The target is a HicB family protein from Bacillota, possibly just one domain of it. The site lies across several beta strands and their adjoining loops, where acidic side chains sit beside hydrophobic ones.

Target sequence: MISSLMEYNGYHAKVEFDQEDQIFIGLVLGINDSLNFHGESVKELTQSMHDCIDNYFDYCKKIGKEPERDFHKA

Starting nanobody (VHH): ELQLVESGGGLVQAGGSLTVSCAASGETGVILRMGWSRQAPGKERELVAVITLKGRTRYADTVKGRFTISRDNAKNTLYLQMNSLKPEDTAMYYCAAVNRASDDFDYWGQGTQVTVSG

Computed backbone of the complex, before any changes:
């Protein structure tokens, strides 16, 4: 269980399981902005993480905001 | 941050119907659960209905068969259709949401007043 964190583009996410809907939830750590994603399989969850973070960069660019980074990985 | 704004409250006669809505805005991807709670003056807040991301619903016994919760995932909008309203349904109705795997809600709206007369 030590490797429960996902990584992408310098970001880390913890994974939780939602029993009611039986889906996985990814929560990006180490930043103040709130980013999450979900999937029903590891493959889907991985793609959702990539999309979530890529969309975050696009959103930040659109509004002129510097994307927050994990203070340990910036 | 996730922000919730309710609308659609008002005055309605007993036996009538009313739909209240909640618009969710802000970043974050997905909202895993949304719900409605209500609070009448001098009473504790009561959970009325919950709907999950995949559309599973739960209702308080006091409203089963009369209220229907629904959500439009494309618009991030939550609805509560209230039928056969009773004076006892008079309350401030609050929208609630959570974007993580939790039984509790982290985000709350300011509320919309529903008043049932007669």
């Amino acid at each position: 269980m030590i490797s429960s964190l996902m990584e992408y583009n310098g970001y880390h996410a913890k994974v939780e399981f939602d029993q009611e809907d039986q889906i996985f939830i990814g929560l990006v750590l180490g930043i103040n902005d709130s980013l999450n994603f979900h999937g029903e399989s590891v493959k889907e969850l991985t793609q959702s993480m990539h999309d979530c973070i890529d969309n975050y960069f696009d959103y930040c660019k659109k509004i002129g905001k510097e994307p927050e980074r994990d203070f340990h990985k910036a | 941050e996730l922000q919730l704004v309710e609308s659609g409250g008002g005055l309605v006669q007993a036996g009538g119907s009313l739909t209240v809505s909640c618009a969710a805005s802000g970043e974050t991807g997905v909202i895993l659960r949304m719900g409605w709670s209500r609070q009448a003056p001098g009473k504790e807040r009561e959970l009325v209905a919950v709907i999950t991301l995949k559309g599973r619903t739960r209702y308080a016994d006091t409203v089963k068969g009369r209220f229907t919760i629904s959500r439009d995932n494309a618009k991030n909008t939550l609805y509560l259709q209230m039928n056969s309203l009773k004076p006892e349904d008079t309350a401030m109705y609050y929208c609630a949401a959570v974007n993580r795997a939790s039984d509790d809600f982290d985000y709350w709206g300011q509320g919309t007043q529903v008043t049932v007369s007669g």

Residues are numbered sequentially along each chain, without an antibody scheme. In the starting model, the nanobody's CDR1 lay against target I25, N36 and H38, its CDR2 met the target loop bearing E20 and D21, and its CDR3 reached target E16, L27 and S34. All structures and effects on binding described here were computed, not measured. Each variant made its replacements in the incumbent, the best nanobody up to that point, and was compared with it.

The first variant, L32D with R33E, scored far below the start. Binder L32 had rested on target I25, and R33 had formed salt bridges with target D18 and E20. The variant could not be placed reliably, plausibly because it brought one carboxylate to a hydrophobic surface and another to a cluster of acids.

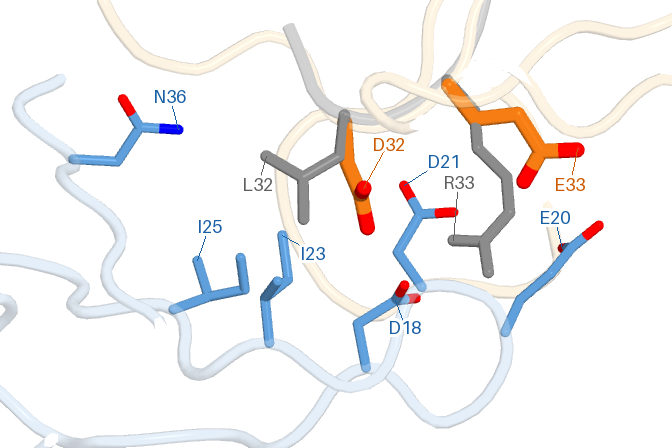
L32D and R33E overlaid on the earlier pose near target D18, E20 and I25, with old side chains gray, new ones orange and target residues blue. These views use one predicted model apiece and draw its polar contacts as dashes; the text follows the consensus of the predictions, so the two can differ.

E27S with R58M was predicted to diminish binding. Binder E27 had only grazed target S34, whereas R58 had paired with target E20. Neither new residue held a steady contact, and binder T52 stopped packing against E20. The lost charge pair seemed the likelier cost.

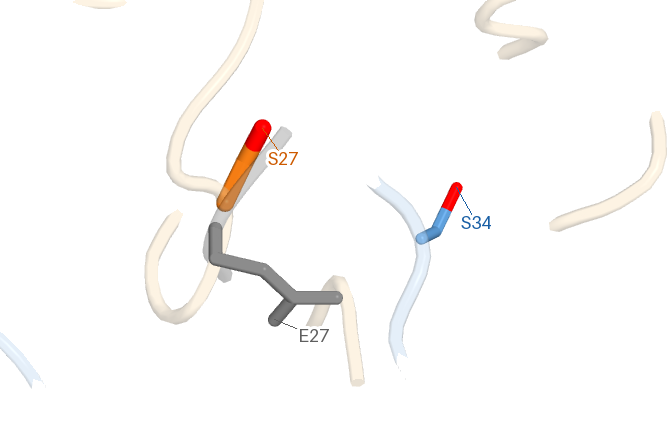
E27S beside target S34.

L32V with R56S scored level with the start, which stayed the incumbent. Valine still covered target I25. Serine gave up the arginine's hydrogen bond to the target E20 backbone and its salt bridge to D21, so those contacts were either dispensable or offset by the valine.

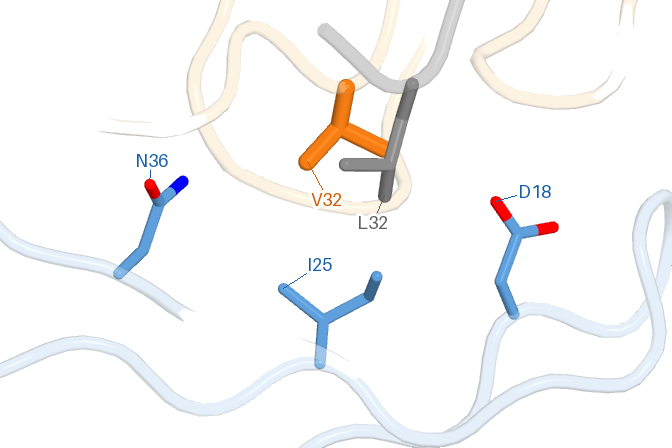
L32V among target D18, I25 and N36.

The calculation strongly disfavored K54S with R58K. Binder K54 had held target D21 through its backbone and target E40 through its charge, while R58 had paired with target E20. No dependable pose emerged. Since lysine preserved the charge at 58, suspicion fell mainly on the serine.

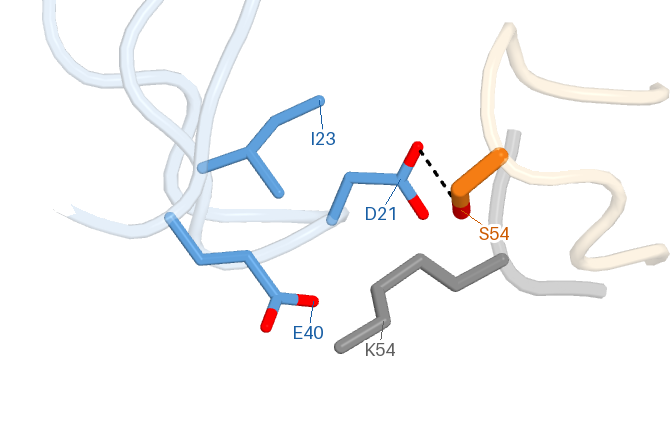
K54S near target D21, I23 and E40.

T28V with L32V was predicted to boost binding, and both replacements passed into a new incumbent. Binder T28 had brushed target S34 and L35, but V28 had no steady partner. V32 kept the contact with target I25, and binder K54 now also leaned on target I23. The loops may have settled more snugly, though neither valine could be credited alone.

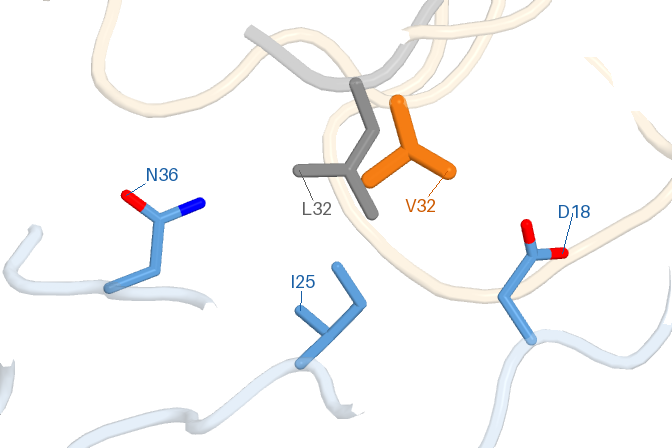
L32V with target D18, I25 and N36.

V32T with T52E scored far below this incumbent. Binder V32 had touched target I25, and T52 had nestled against target E20 and D21, hydrogen bonding to the latter. The model offered no trustworthy arrangement. Glutamate was probably repelled by the acidic loop, and threonine may have been too polar for I25.

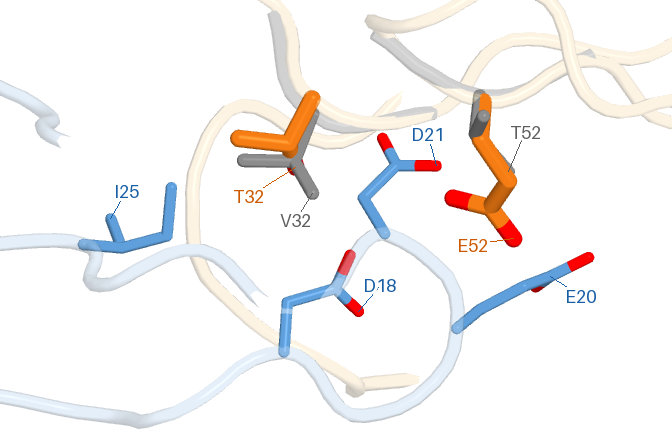
V32T and T52E overlaid on the earlier pose near target E20, D21 and I25.

E27T with R33K left the score essentially unchanged and was not kept. Binder T27 turned a glancing contact with target S34 into a hydrogen bond to its backbone, and V28 reached target Y56. Lysine at 33 retained the salt bridge to target E20 but lost the one to D18. Gains and losses may have cancelled.

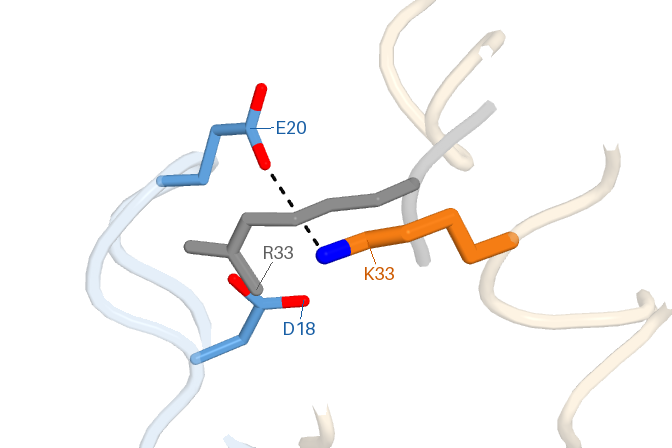
R33K facing target D18 and E20.

V32L with K54G was predicted to diminish binding sharply, and yielded no reliable pose. Leucine at 32 had already fitted against target I25 in the start, so glycine was the likelier cause. It removed the side chain that had met target D21, I23 and E40, and may also have loosened CDR2.

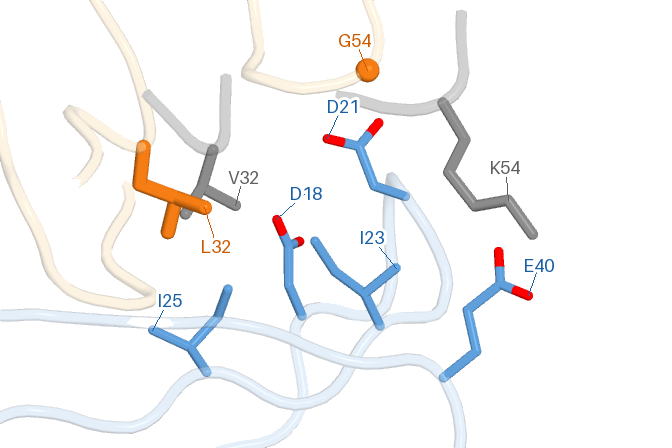
V32L and K54G near target D21, I23, I25 and E40.

L53H with K54S was far inferior by the score. Binder L53 and K54 had both made backbone hydrogen bonds to target D21, with their side chains reaching target H38 and E40, respectively. Once again a variant lacking K54 had no convincing placement, although the more polar histidine could have contributed.

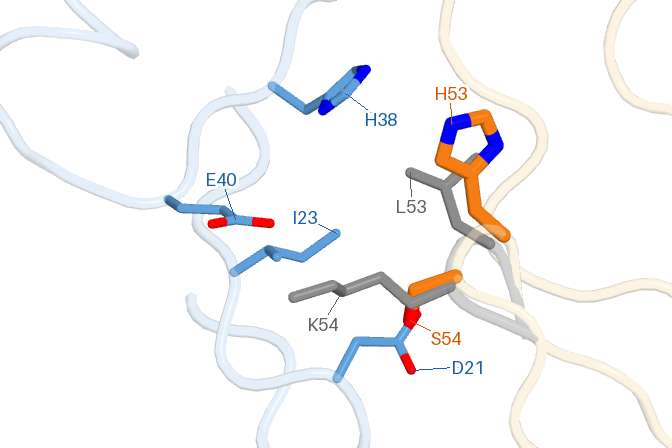
L53H and K54S overlaid on the earlier pose near target D21, H38 and E40.

R33L with R100F was heavily disfavored by the calculation. Binder R33 had bridged target D18 and E20, and R100 had lain against target L27. The new pose was too uncertain to interpret, but removing two positive charges would be expected to weaken attraction to so acidic a site.

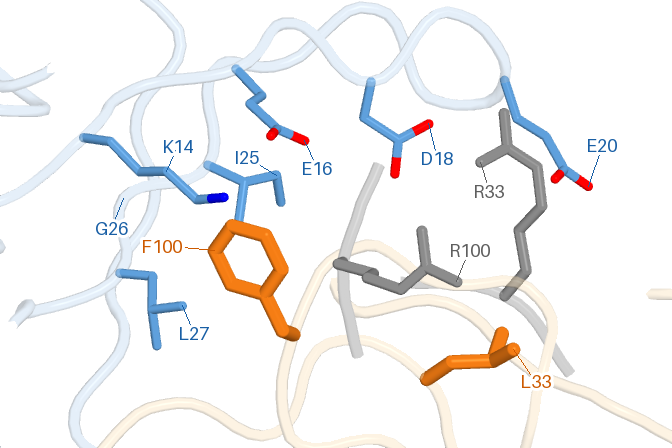
R33L and R100F near target E16, D18, E20 and L27.

T52K with L53K scored far below the incumbent. The replacements removed the hydroxyl that had bonded to target D21 and the leucine that had rested on target H38, leaving no credible pose. Positive charge alone was apparently insufficient, perhaps because long lysines fitted these close contacts poorly.

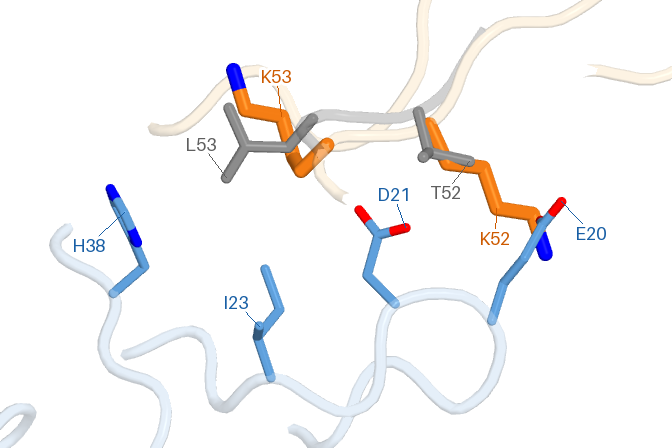
T52K and L53K overlaid on the earlier pose near target E20, D21 and H38.

R33S with L53E was predicted to diminish binding greatly. Serine could not reproduce the arginine's salt bridges to target D18 and E20, and glutamate swapped the hydrophobic partner of target H38 for an acid near D21. Either could explain why the complex was not modelled with confidence.

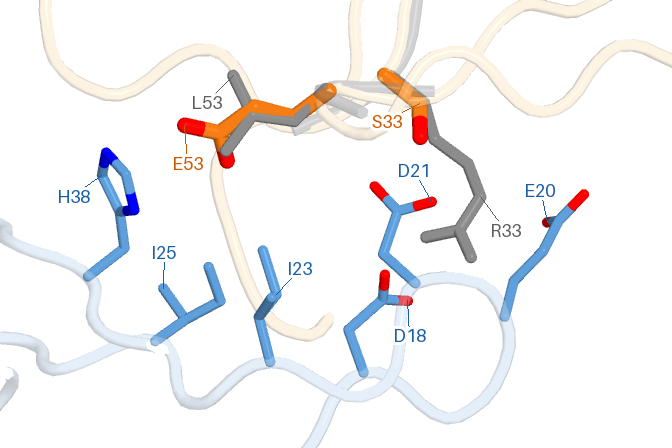
R33S and L53E overlaid on the earlier pose near target D18, E20, D21 and H38.

The calculation had no real preference between V30F with R58K and the incumbent, which stayed. Binder F30 kept the backbone hydrogen bond to target N36 and the contact with H38, but lost valine's packing against N36 and F37. Binder K58 still paired with target E20, supporting the idea that K54S had been the costly half of its earlier pairing with R58K.

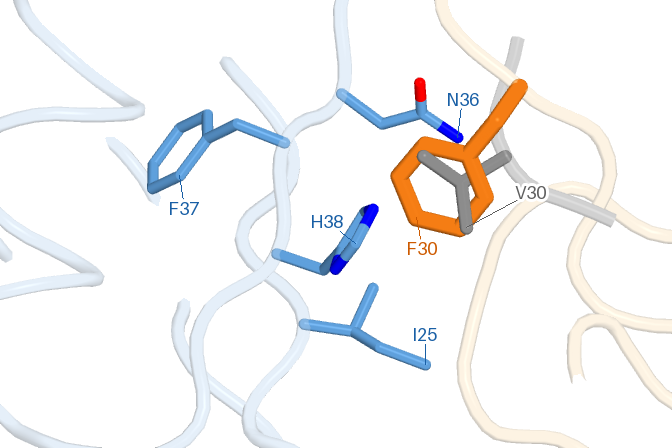
V30F beside target N36, F37 and H38.

L53Y with N99G was inferior by the score. Tyrosine stayed against target H38 and added a hydrogen bond to it, while glycine preserved the backbone bond to target N36. However, binder A101 lost both its backbone bond and its packing with target E16, possibly because glycine made CDR3 more flexible.

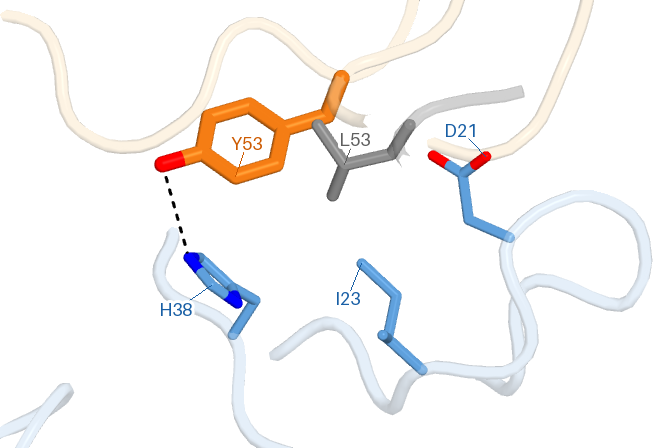
L53Y near target D21, I23 and H38.

G29P with T52S scored above the incumbent and took its place. Where binder G29 had scarcely reached target N36, proline pressed against target S34. Serine kept threonine's hydrogen bond to target D21 with less packing, and binder E27 gained a salt bridge to target K65. Either a stiffer CDR1 or a less crowded CDR2 could have helped.

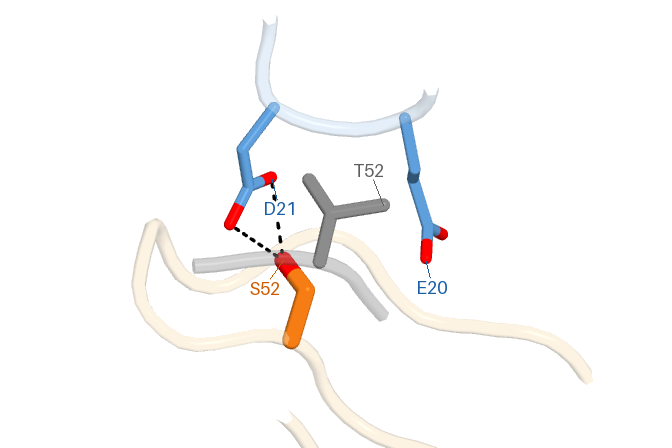
T52S beside target E20 and D21.

V28T with N99R was disfavored by the calculation. Neither residue at binder position 28 held a steady contact. Arginine at 99 kept the backbone bond to target N36 and added packing and a hydrogen bond at target S34. Binder R100 paired with target E16 but approached the positively charged K14, and binder A101 lost its packing against E16. These mixed changes did not clearly explain the result.

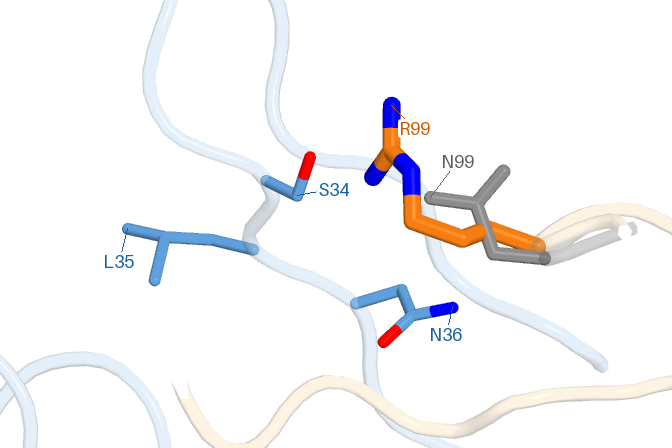
N99R near target S34, L35 and N36.

P29G with N99R was superior by the score and became the incumbent. Glycine gave up proline's contact with target S34, while arginine packed there and added hydrogen bonds to that serine's backbone and side chain and to target N36. Binder E27 traded target K65 for S34, and binder V30 gained contact with target F37. Arginine's value thus seemed to depend on its neighbors: glycine may have made room for it, and keeping V28 may also have mattered.

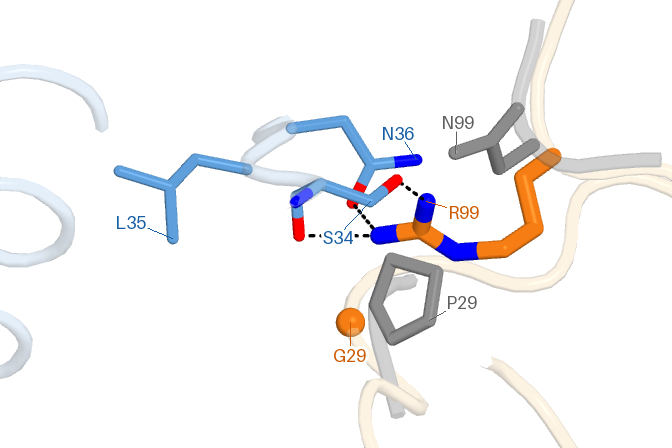
P29G and N99R around target S34, L35 and N36.

G29Y with S52T scored far below the new incumbent. Tyrosine lay against target S34 and L35, and threonine kept the hydrogen bond to target D21, but binder E27 and A101 lost their packing against target S34 and E16, respectively. Threonine had been accommodated earlier, so crowding by the tyrosine was a reasonable, unproven explanation.

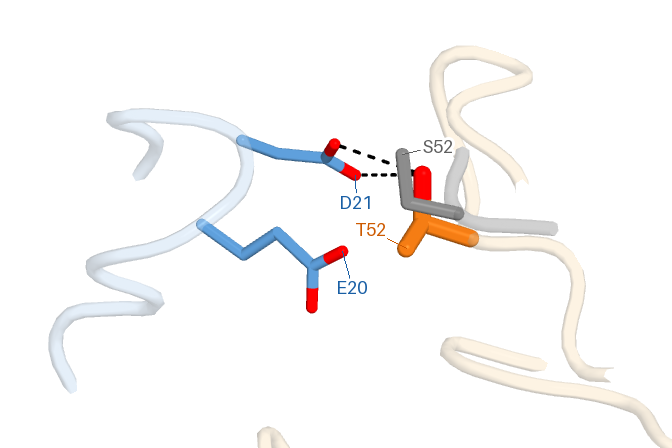
S52T beside target E20 and D21.

V30P with S52G was predicted to diminish binding substantially. Proline retained the backbone bond to target N36 but lost contact with F37. Glycine lacked serine's hydrogen bond to target D21, which also lost its backbone bond from binder K54 and its salt bridge with binder R56. The small hydroxyl may have helped organize CDR2 around that aspartate.

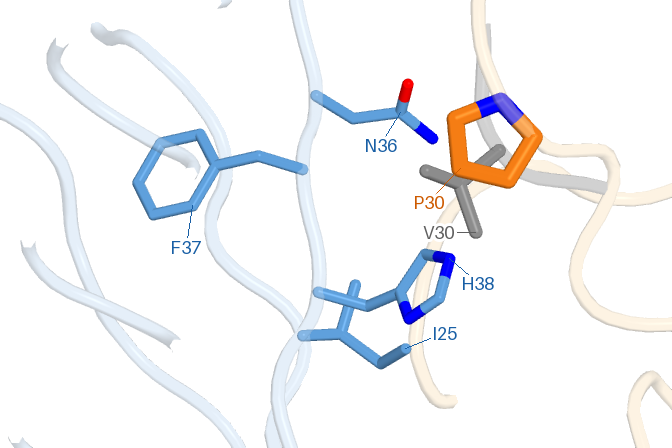
V30P beside target N36, F37 and H38.

The best design overall was the variant produced by P29G with N99R. With glycine back at 29, it differed from the start by T28V, L32V, T52S and N99R. It scored far above the start, and its interface was modelled with confidence.

Final sequence: ELQLVESGGGLVQAGGSLTVSCAASGEVGVIVRMGWSRQAPGKERELVAVISLKGRTRYADTVKGRFTISRDNAKNTLYLQMNSLKPEDTAMYYCAAVRRASDDFDYWGQGTQVTVSG

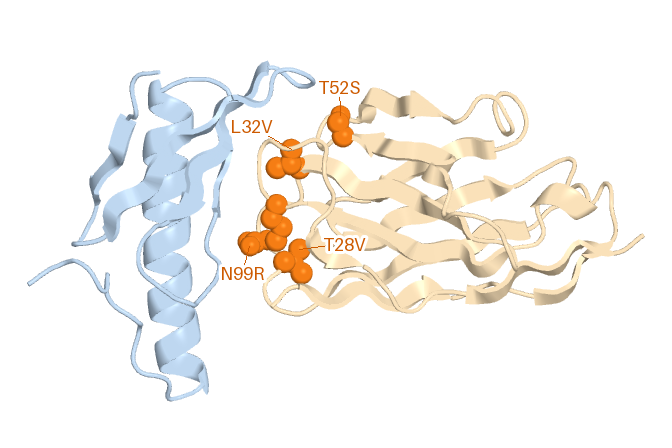
The whole final complex, with the target pale blue, the nanobody pale orange and the side chains that differ from the start as orange spheres.

Because replacements came in pairs, the preferences of single positions remain inferences. On the acidic part of the site, the predictions favored well-placed positive charges: binder K54 against target I23 and E40, arginine or possibly lysine at 33 near target D18 and E20, and probably a basic residue at 58. Binder R56 looked more expendable. Beside target D21, they favored a small hydroxyl side chain at binder position 52, followed by leucine at 53 to meet target H38.

Along the strands and the neighboring loop, the predictions favored compact hydrophobic residues at binder positions 30 and 32, facing target H38 and I25, though phenylalanine was tolerated at 30. Binder R99 suited target S34 and N36 when accompanied by G29 and V28, and the best model kept backbone hydrogen bonds to target E16, D21 and N36. The calculation disfavored variants that removed K54 or the positive charge at 33, put either charge at 52 or 53, made 32 polar, or introduced tyrosine at 29, proline at 30 or glycine at 52 or 99.